# Editing an antibody Fv against the lectin domain of xylanase A

The target is the ricin B-type lectin domain of endo-1,4-beta-xylanase A from Streptomyces lividans. The site considered here combines short strands with loops rich in glycine and small polar residues, alongside some aromatic and aliphatic side chains.

Target sequence: SGRCLDVPDASTSDGTQLQLWDCHSGTNQQWAATDAGELRVYGDKCLDAAGTSNGSKVQIYSCWGGDNQKWRLNSDGSVVGVQSGLCLDAVGNGTANGTLIQLYTCSNGSNQRWTRT

Starting Fv: VH: EVQLVQSGAEVKKPGASVKVSCKASGYTFTYYFIHWVRQAPGQGLEWIGGINLNSVGPKYRQKFQGRVTMTADTSTSTVYMELSSLRSEDTAVYYCAREISEDPGSYPSEAFGVWGQGTLVTVSS VL: DVQVTQSPSSLSASVGDRVTITCRSSQSIPQYMGKFFLSWYLHKPGKAPQLLIYEASNLESGVPDRFSGSGSGTDFTLTISSLQPEDFATYYCMQYFQSPYTFGQGTKVEIK

The two are predicted to dock like this:
Amino acid sequence: SGRCLDVPDASTSDGTQLQLWDCHSGTNQQWAATDAGELRVYGDKCLDAAGTSNGSKVQIYSCWGGDNQKWRLNSDGSVVGVQSGLCLDAVGNGTANGTLIQLYTCSNGSNQRWTRT
Amino acid sequence: EVQLVQSGAEVKKPGASVKVSCKASGYTFTYYFIHWVRQAPGQGLEWIGGINLNSVGPKYRQKFQGRVTMTADTSTSTVYMELSSLRSEDTAVYYCAREISEDPGSYPSEAFGVWGQGTLVTVSS
Amino acid sequence: DVQVTQSPSSLSASVGDRVTITCRSSQSIPQYMGKFFLSWYLHKPGKAPQLLIYEASNLESGVPDRFSGSGSGTDFTLTISSLQPEDFATYYCMQYFQSPYTFGQGTKVEIK
Repeated sequence: SGRCLDVPDASTSDGTQLQLWDCHSGTNQQWAATDAGELRVYGDKCLDAAGTSNGSKVQIYSCWGGDNQKWRLNSDGSVVGVQSGLCLDAVGNGTANGTLIQLYTCSNGSNQRWTRT
Repeated sequence: EVQLVQSGAEVKKPGASVKVSCKASGYTFTYYFIHWVRQAPGQGLEWIGGINLNSVGPKYRQKFQGRVTMTADTSTSTVYMELSSLRSEDTAVYYCAREISEDPGSYPSEAFGVWGQGTLVTVSS
Repeated sequence: DVQVTQSPSSLSASVGDRVTITCRSSQSIPQYMGKFFLSWYLHKPGKAPQLLIYEASNLESGVPDRFSGSGSGTDFTLTISSLQPEDFATYYCMQYFQSPYTFGQGTKVEIK
């Protein structure tokens, strides 16, 4: 959609669900990929899958090294959770600011296609 | 009440393939990973991989990548593990197992709480 | 890969004995939501493995309370407070904090 993966209100709280938001330069949209497969924000928080089922919340959580915080960034634009095998998904195929982010069965849809910048 | 029932023993020659089935009952099949674990004679337990129907594909231990295929059939609630290019060291009892989680999708609960009865696969010339 | 190594590889014990088996991880297993992702299994020849302990210290439903698990970081312990005849088996720990999930080599508990 051209919007960015965003931590609402620049929250640092464990359990904060991710959203789509207009891209900007704030640290709450600056994700660092690690050699271990993590996507880190704020240095010590990781993109975290809060489950393994369709509709599971994607959130930030303190990095702990587990597979629910590891992601494969594929050439087709999909971002796949290592533990779940499910894709990072904008809920309801939404494109608006505030669209929540979840895990969902990979569909090759535009709401599951992400560009690393 | 939750049960995993596996197919019967197989005898195969080196280079062949084997496909073991694991029929699930007593729970919502698509909500849980089914894992496969084997034990070769005189050896310990070894995780092979796992599958959930909602995932992009199975996850496999790297040593089996390229030789193992895990599939599922929701109409029969059955998971299959196929191992190709069999070698004598693939002789083992193969178990399917389901994760323990009582709340599907709750992380992390991939301890193996329900096991199939095991399927002996013998690879001999 | 995270490896786990059990100690001892085998032991002989009598009914009523207290038995302790250790599992050492090659990497520190960190907590997530206050839990360590290490499990213990009992396995008898001709039978499927049976889960005893998950999350390092949680007793699986239906498992007798003579079994307990403890530990943190790199060192985890399964304890059987008073060994019973049905407890003679091989015990395995498994780490499930990171793929590939890995089992210890096993600890065989035999009748003395």

All structures and binding outcomes here are computed predictions, with nothing measured. Binder residues are labelled VH or VL and numbered sequentially along each chain, without an antibody numbering scheme.

## Candidate 1: VH P104H and VL Q31A/Y32I/F97V

This variant is predicted to bind less tightly than the starting design. It removes a proline from CDR-H3, shortens a CDR-L1 glutamine and replaces aromatics in CDR-L1 and CDR-L3 with aliphatic residues. Neither design is placed reliably on the target, so contacts cannot explain the loss. The edits are dropped.

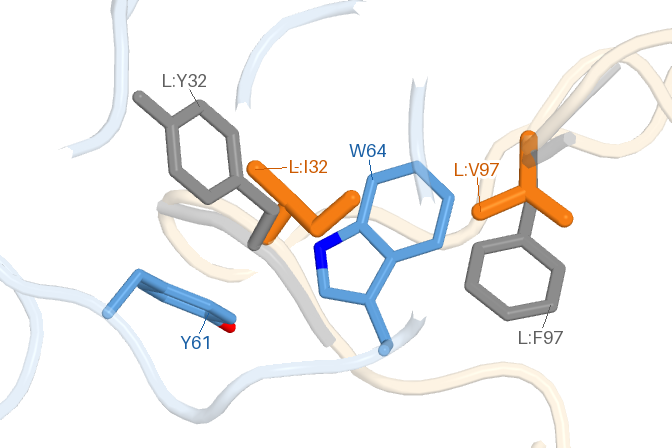
VL Y32I/F97V near target Tyr61 and Trp64, with the old binder laid onto the new pose, old side chains gray, new ones orange and target residues blue. Throughout, dashed lines are the polar contacts of just the one model drawn; the description keeps to bonds found in a majority of the models.

## Candidate 2: VH Y31S/N54T and VL Y32I

For these edits, predicted binding is lower than for the starting design, which stays. Tyrosines disappear from CDR-H1 and CDR-L1, and CDR-H2 gains a branched threonine. Losing aromatic surface may be costly, but the pose is too uncertain to tell.

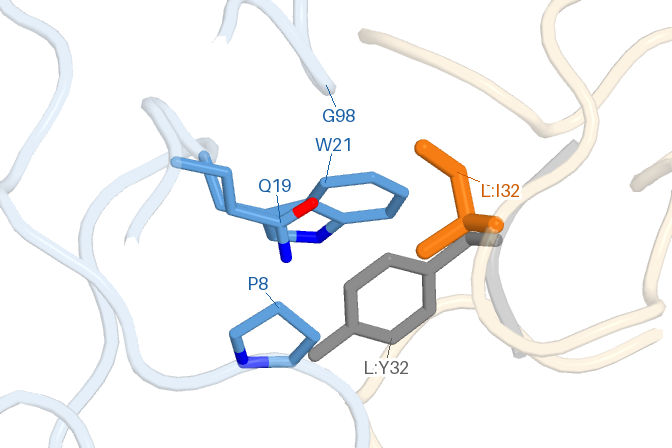
VL Y32I with target Pro8, Gln19, Trp21 and Gly98, the old binder overlaid on the new pose.

## Candidate 3: VH K59E/E110L and VL Q31L/S99N

Relative to the starting design, this set seems to leave modelled complex formation unaffected. Reversing a charge in CDR-H2, removing one from CDR-H3 and altering two VL loops still yields no dependable binding mode. Nothing is carried forward.

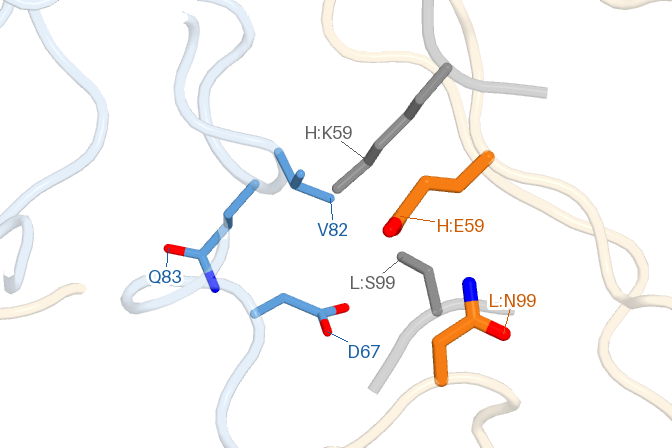
VH K59E and VL S99N with target Asp67, Val82 and Gln83.

## Candidate 4: VL Q31F/F97S

With VL Q31F/F97S, interaction with the target is expected to be disfavored, so the starting design remains. CDR-L1 gains a phenyl ring while CDR-L3 loses one. The placement is again uncertain, leaving no structural explanation.

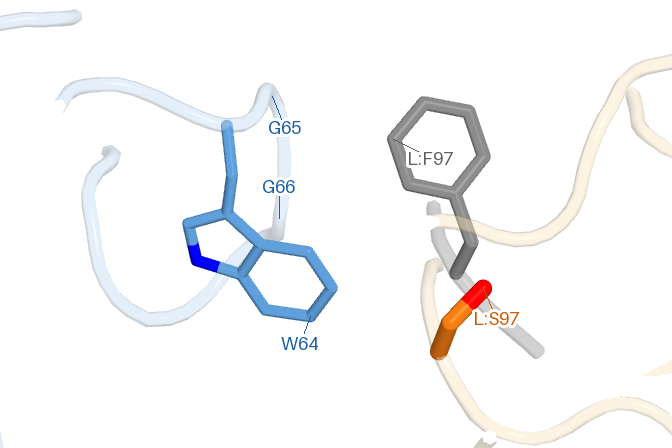
VL F97S with target Trp64, Gly65 and Gly66.

## Candidate 5: VH E102D/G105V and VL Q31E

This form is predicted to perform better than the starting design and becomes the best design so far. There is now an interpretable pose. In CDR-H3, the backbone of VH Val105 hydrogen-bonds to target Ser56, while VH Asp102 has no consistent contact. VL Glu31 only grazes target Trp64.

Valine allows fewer backbone conformations than glycine, so it may help hold the loop in a binding shape, though its effect is not isolated.

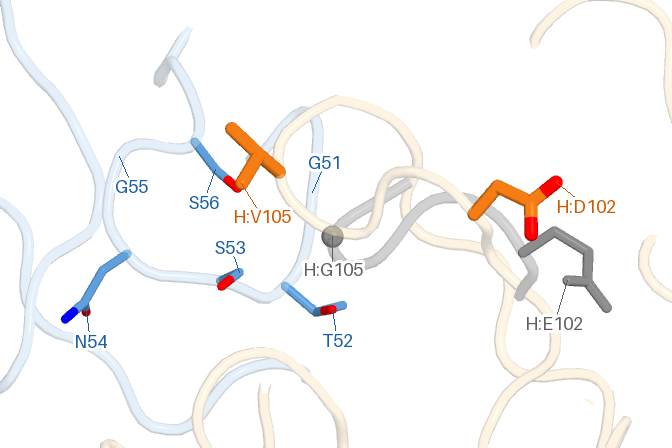
VH G105V/E102D with the target stretch from Gly51 to Ser56.

## Candidate 6: VH N54L/S106T/P108T and VL M33R

This variant is predicted to bind more tightly than the best design so far, and all four edits are kept. VH Asn54 lay against target Asn54 and hydrogen-bonded to target Thr105. The leucine retains both partners, bonding through its backbone, and also covers target Ser53.

VH Pro108 touched target Asn68 and made a backbone hydrogen bond to target Gln83. The threonine, which brings a hydroxyl, instead rests against and hydrogen-bonds to target Thr52. VH position 106 stays marginal. VL Arg33 keeps the methionine's contact with target Tyr61 but loses its backbone bond.

Elsewhere, VH Asn52 gains bonds to the target backbone at Thr52 and Ser84, while VH Val56 leaves target Val80 and VH Tyr107 loses its bond to target Ala50. A closer fit around target Thr52 plausibly outweighs the losses.

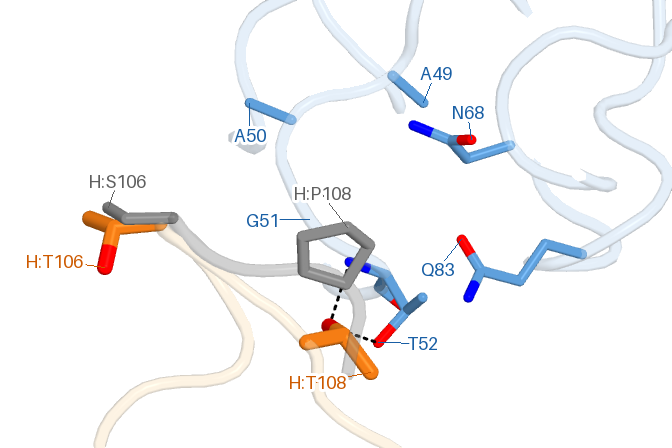
VH P108T/S106T with target Ala49 to Thr52, Asn68 and Gln83.

## Candidate 7: VH G57V

For VH G57V, computed binding is slightly higher, and the edit is kept. The CDR-H2 glycine had no lasting contact, whereas valine sits against target Gly85. A target glycine leaves its backbone accessible, which suits a compact nonpolar partner.

VH Leu54 and Ser55 also reach target Leu86, and the serine bonds to the backbone of target Ser84. The gain may be small because VH Leu54 loses its bond to target Thr105 and VL Phe97 leaves target Gly65 and Gly66.

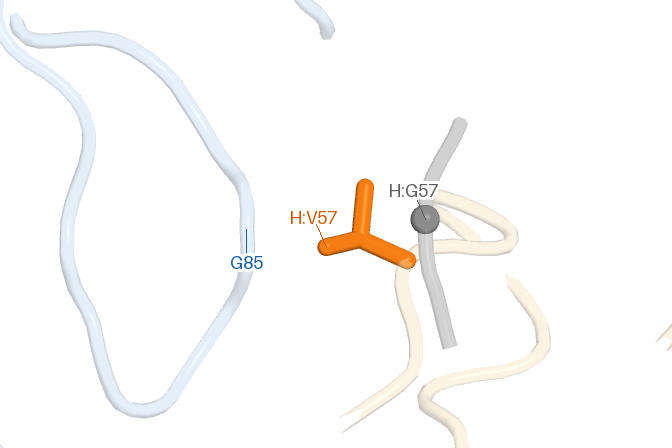
VH G57V with target Gly85.

## Candidate 8: VH Y32H/S109N and VL N58S

Relative to the best design so far, these edits seem to favor complex formation in the model, and they carry forward. VH Ser109 only brushed target Gln83, but the longer asparagine hydrogen-bonds to it. Neighboring VH Thr108 adds contact with target Gly51.

VH position 32 and VL position 58 have no steady partner before or after. That makes VH S109N the likeliest contributor, although it is not tested alone.

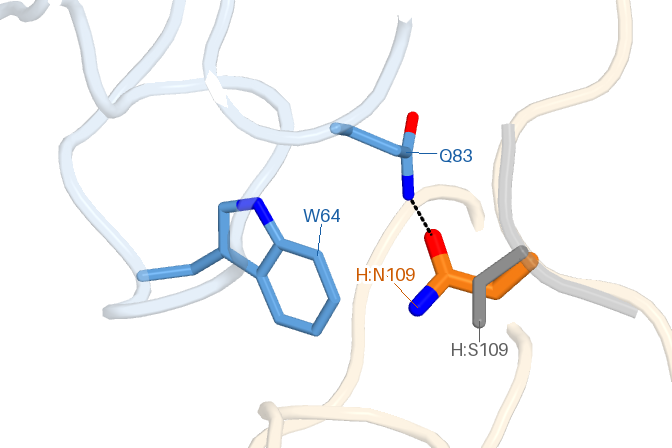
VH S109N with target Trp64 and Gln83.

## Candidate 9: VH L54N/P104E and VL Q98K

With this variant, interaction is expected to be disfavored, and the edits are discarded. VH Pro104 lay against target Ser53 and bonded through its backbone to target Thr52, while glutamate holds no contact. The adjacent bond from VH Val105 to target Ser56 also goes.

Restoring VH Asn54 gives a bond to the backbone of target Asn54 but sacrifices contact with target Leu86. VL Gln98 bonded to the backbone of target Gly65, whereas lysine puts a positive charge near target Lys70. Lost backbone pairing, lost nonpolar contact and repulsion could all contribute.

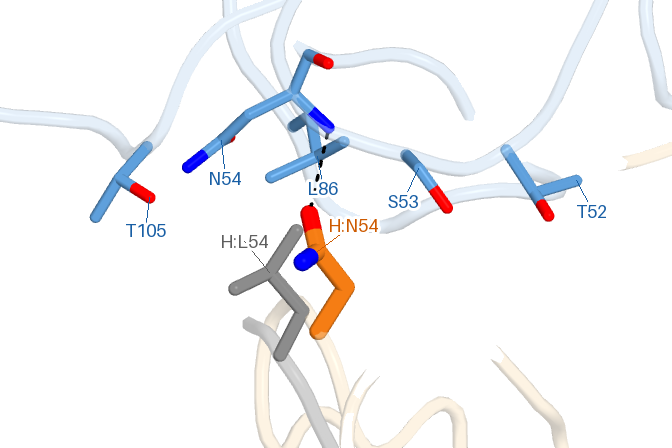
VH L54N with target Thr52, Ser53, Asn54, Leu86 and Thr105.

## Candidate 10: VH P104L/V105I and VL F97M

This form is predicted to perform on a par with the best design so far and is not adopted. VH Leu104 preserves the proline's backbone bonds to target Thr52 and pairs with the backbone of target Ser53. VH Ile105 bonds to target Ser56 as valine did.

VL Met97 takes over the phenylalanine's contact with target Trp64 and adds target Gly65. The CDR-H3 swaps may be tolerated because the main-chain bonds survive.

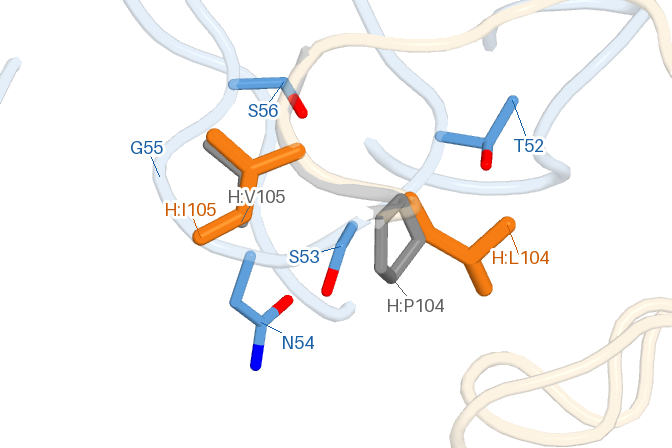
VH P104L/V105I with target Thr52 to Ser56.

## Candidate 11: VH T108P/N109S and VL R33M/F97Y

This variant is predicted to bind less tightly than the best design so far and is dropped. Three edits restore starting residues. VH Thr108 by now lies against target Ala50, Gly51 and Asn68. Proline keeps only the last of these, along with the backbone bond to target Gln83. VH Ser109 loses the asparagine's bond to that glutamine.

VL Met33 trades the arginine's bond to the backbone of target Ala50 for one to target Tyr61, and VH Lys59 loses a salt bridge with target Asp67. There are gains too: VL Tyr97 bonds to the backbone of target Trp64 and extends over target Gly65 and Gly66. Apparently the gains do not compensate.

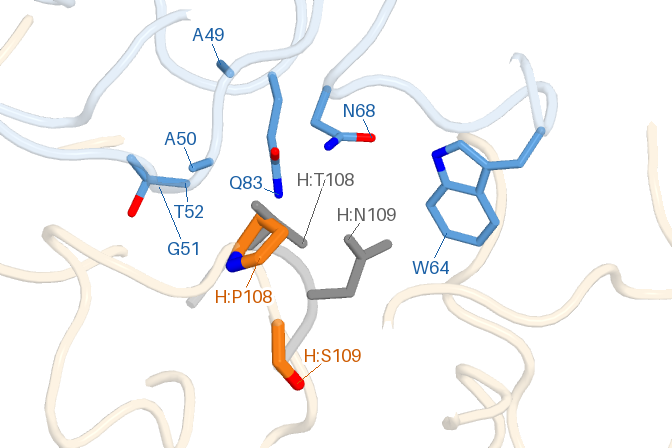
VH T108P/N109S with target Ala49 to Thr52, Trp64, Asn68 and Gln83.

## Candidate 12: VH Y107S/F112L and VL L59R

For this set, predicted binding is slightly higher, and it is kept. VH Ser107 skims target Ala50, Gly51 and Thr52 just as the tyrosine did, which suggests the ring is dispensable. The other two positions have no persistent target contact in either form. The contacts do not explain the gain.

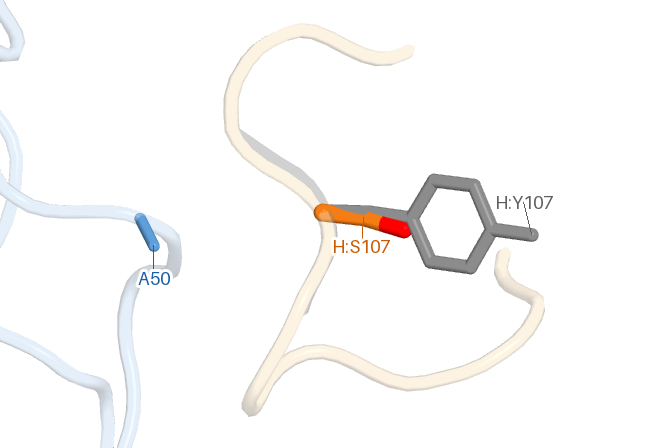
VH Y107S with target Ala50.

## Candidate 13: VL Y32N/R33F/F97H/Q98K

Relative to the best design so far, these edits seem to strongly disfavor modelled complex formation. The pose becomes unreliable, and they are rejected.

VL Tyr32 had hydrogen-bonded to target Asp48 and Asn68 while nestling against target Tyr61 and Trp64, a combination that asparagine is probably too short to reproduce. VL Arg33 engaged target Ala50 and Tyr61, VL Phe97 met target Trp64, and VL Gln98 bonded to target Gly65. Disturbing this whole patch likely explains the large loss, but no single edit can be blamed.

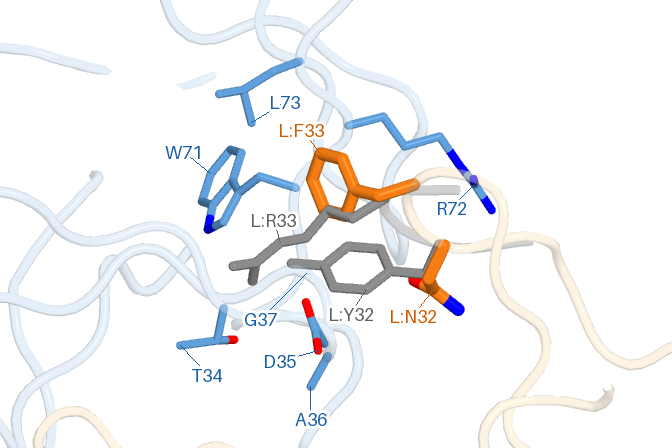
VL Y32N/R33F with target Thr34 to Gly37 and Trp71 to Leu73, the old binder overlaid on the new pose.

## Candidate 14: VL R33W

With VL R33W, interaction is expected to be about unchanged, so arginine stays. Tryptophan gives up the bond to target Ala50, keeps contact with target Tyr61, adds a backbone bond to it and reaches target Asp14 and Gly15.

Losses elsewhere include the salt bridge between VH Lys59 and target Asp67. The larger ring appears to trade contacts without net benefit.

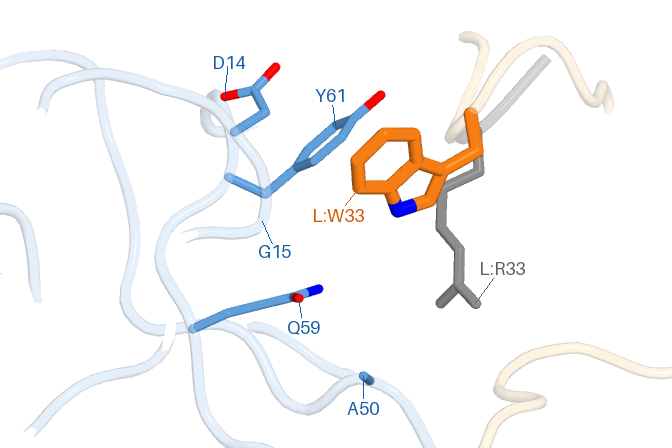
VL R33W with target Asp14, Gly15, Ala50, Gln59 and Tyr61.

## Candidate 15: VH L53P/E99D

This form is predicted to perform better than the best design so far, and both edits are kept. Neither position holds a target contact before or after. VH Ser107 gains a main-chain bond with target Thr52, while VH Leu54, Ser55 and Thr108 each shed some packing.

Proline may stiffen CDR-H2, and the shorter acid may adjust the base of CDR-H3, but the contacts alone do not account for the improvement.

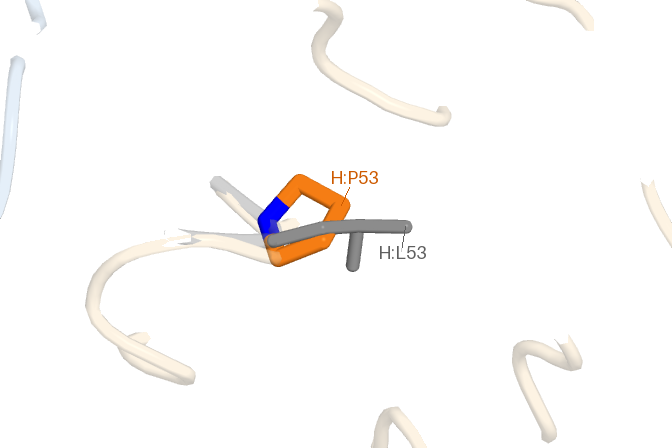
VH L53P, with no target residue close enough to draw.

## The resulting design

Candidate 15 is the overall best, with a confidently modelled interface and far better predicted binding than the start. It carries VH Y32H/L53P/N54L/G57V/E99D/E102D/G105V/S106T/Y107S/P108T/S109N/F112L and VL Q31E/M33R/N58S/L59R.

Final Fv: VH: EVQLVQSGAEVKKPGASVKVSCKASGYTFTYHFIHWVRQAPGQGLEWIGGINPLSVVPKYRQKFQGRVTMTADTSTSTVYMELSSLRSEDTAVYYCARDISDDPVTSTNEALGVWGQGTLVTVSS VL: DVQVTQSPSSLSASVGDRVTITCRSSQSIPEYRGKFFLSWYLHKPGKAPQLLIYEASSRESGVPDRFSGSGSGTDFTLTISSLQPEDFATYYCMQYFQSPYTFGQGTKVEIK

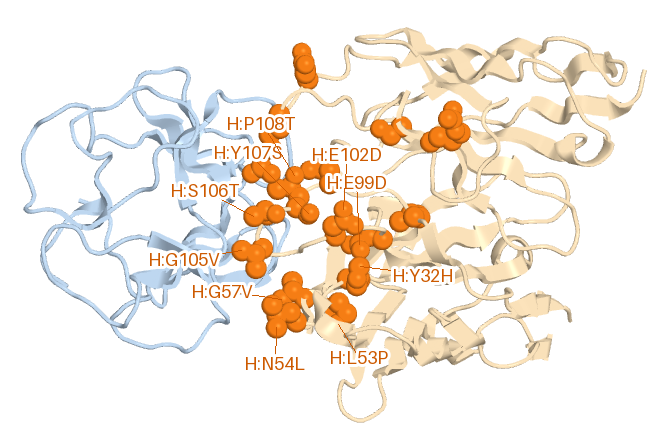
The whole final complex, with the target pale blue, the binder pale orange and side chains that differ from the start as orange spheres.

## What this target wants from a binder

The predictions favor a CDR-H3 whose backbone bonds to target Thr52, Ser53 and Ser56. Proline or leucine at VH 104 and valine or isoleucine at VH 105 support this, and serine suffices at VH 107. VH Thr108 and Asn109 belong to the favored combinations, ending against target Ala50, Asn68 and Gln83, and against target Trp64, respectively.

In CDR-H2, they favor aliphatic side chains at VH 54 and 57, facing target Leu86 and Gly85. Small polar VH Asn52 and Ser55 supply bonds to the target backbone.

Around target Tyr61 and Trp64, they favor keeping VL Tyr32, which offers both a ring and a hydroxyl. Arginine or tryptophan fits VL 33, and phenylalanine or methionine fits VL 97. Neutral polar VL Gln98 and Ser99 bond to target Gly65 and Asp67.

The predictions argue against replacing VL Tyr32, placing lysine at VL 98 near target Lys70, or putting glutamate or histidine at VH 104. These warnings, like most of the preferences, come from combined edits, so each remains an inference about the individual position.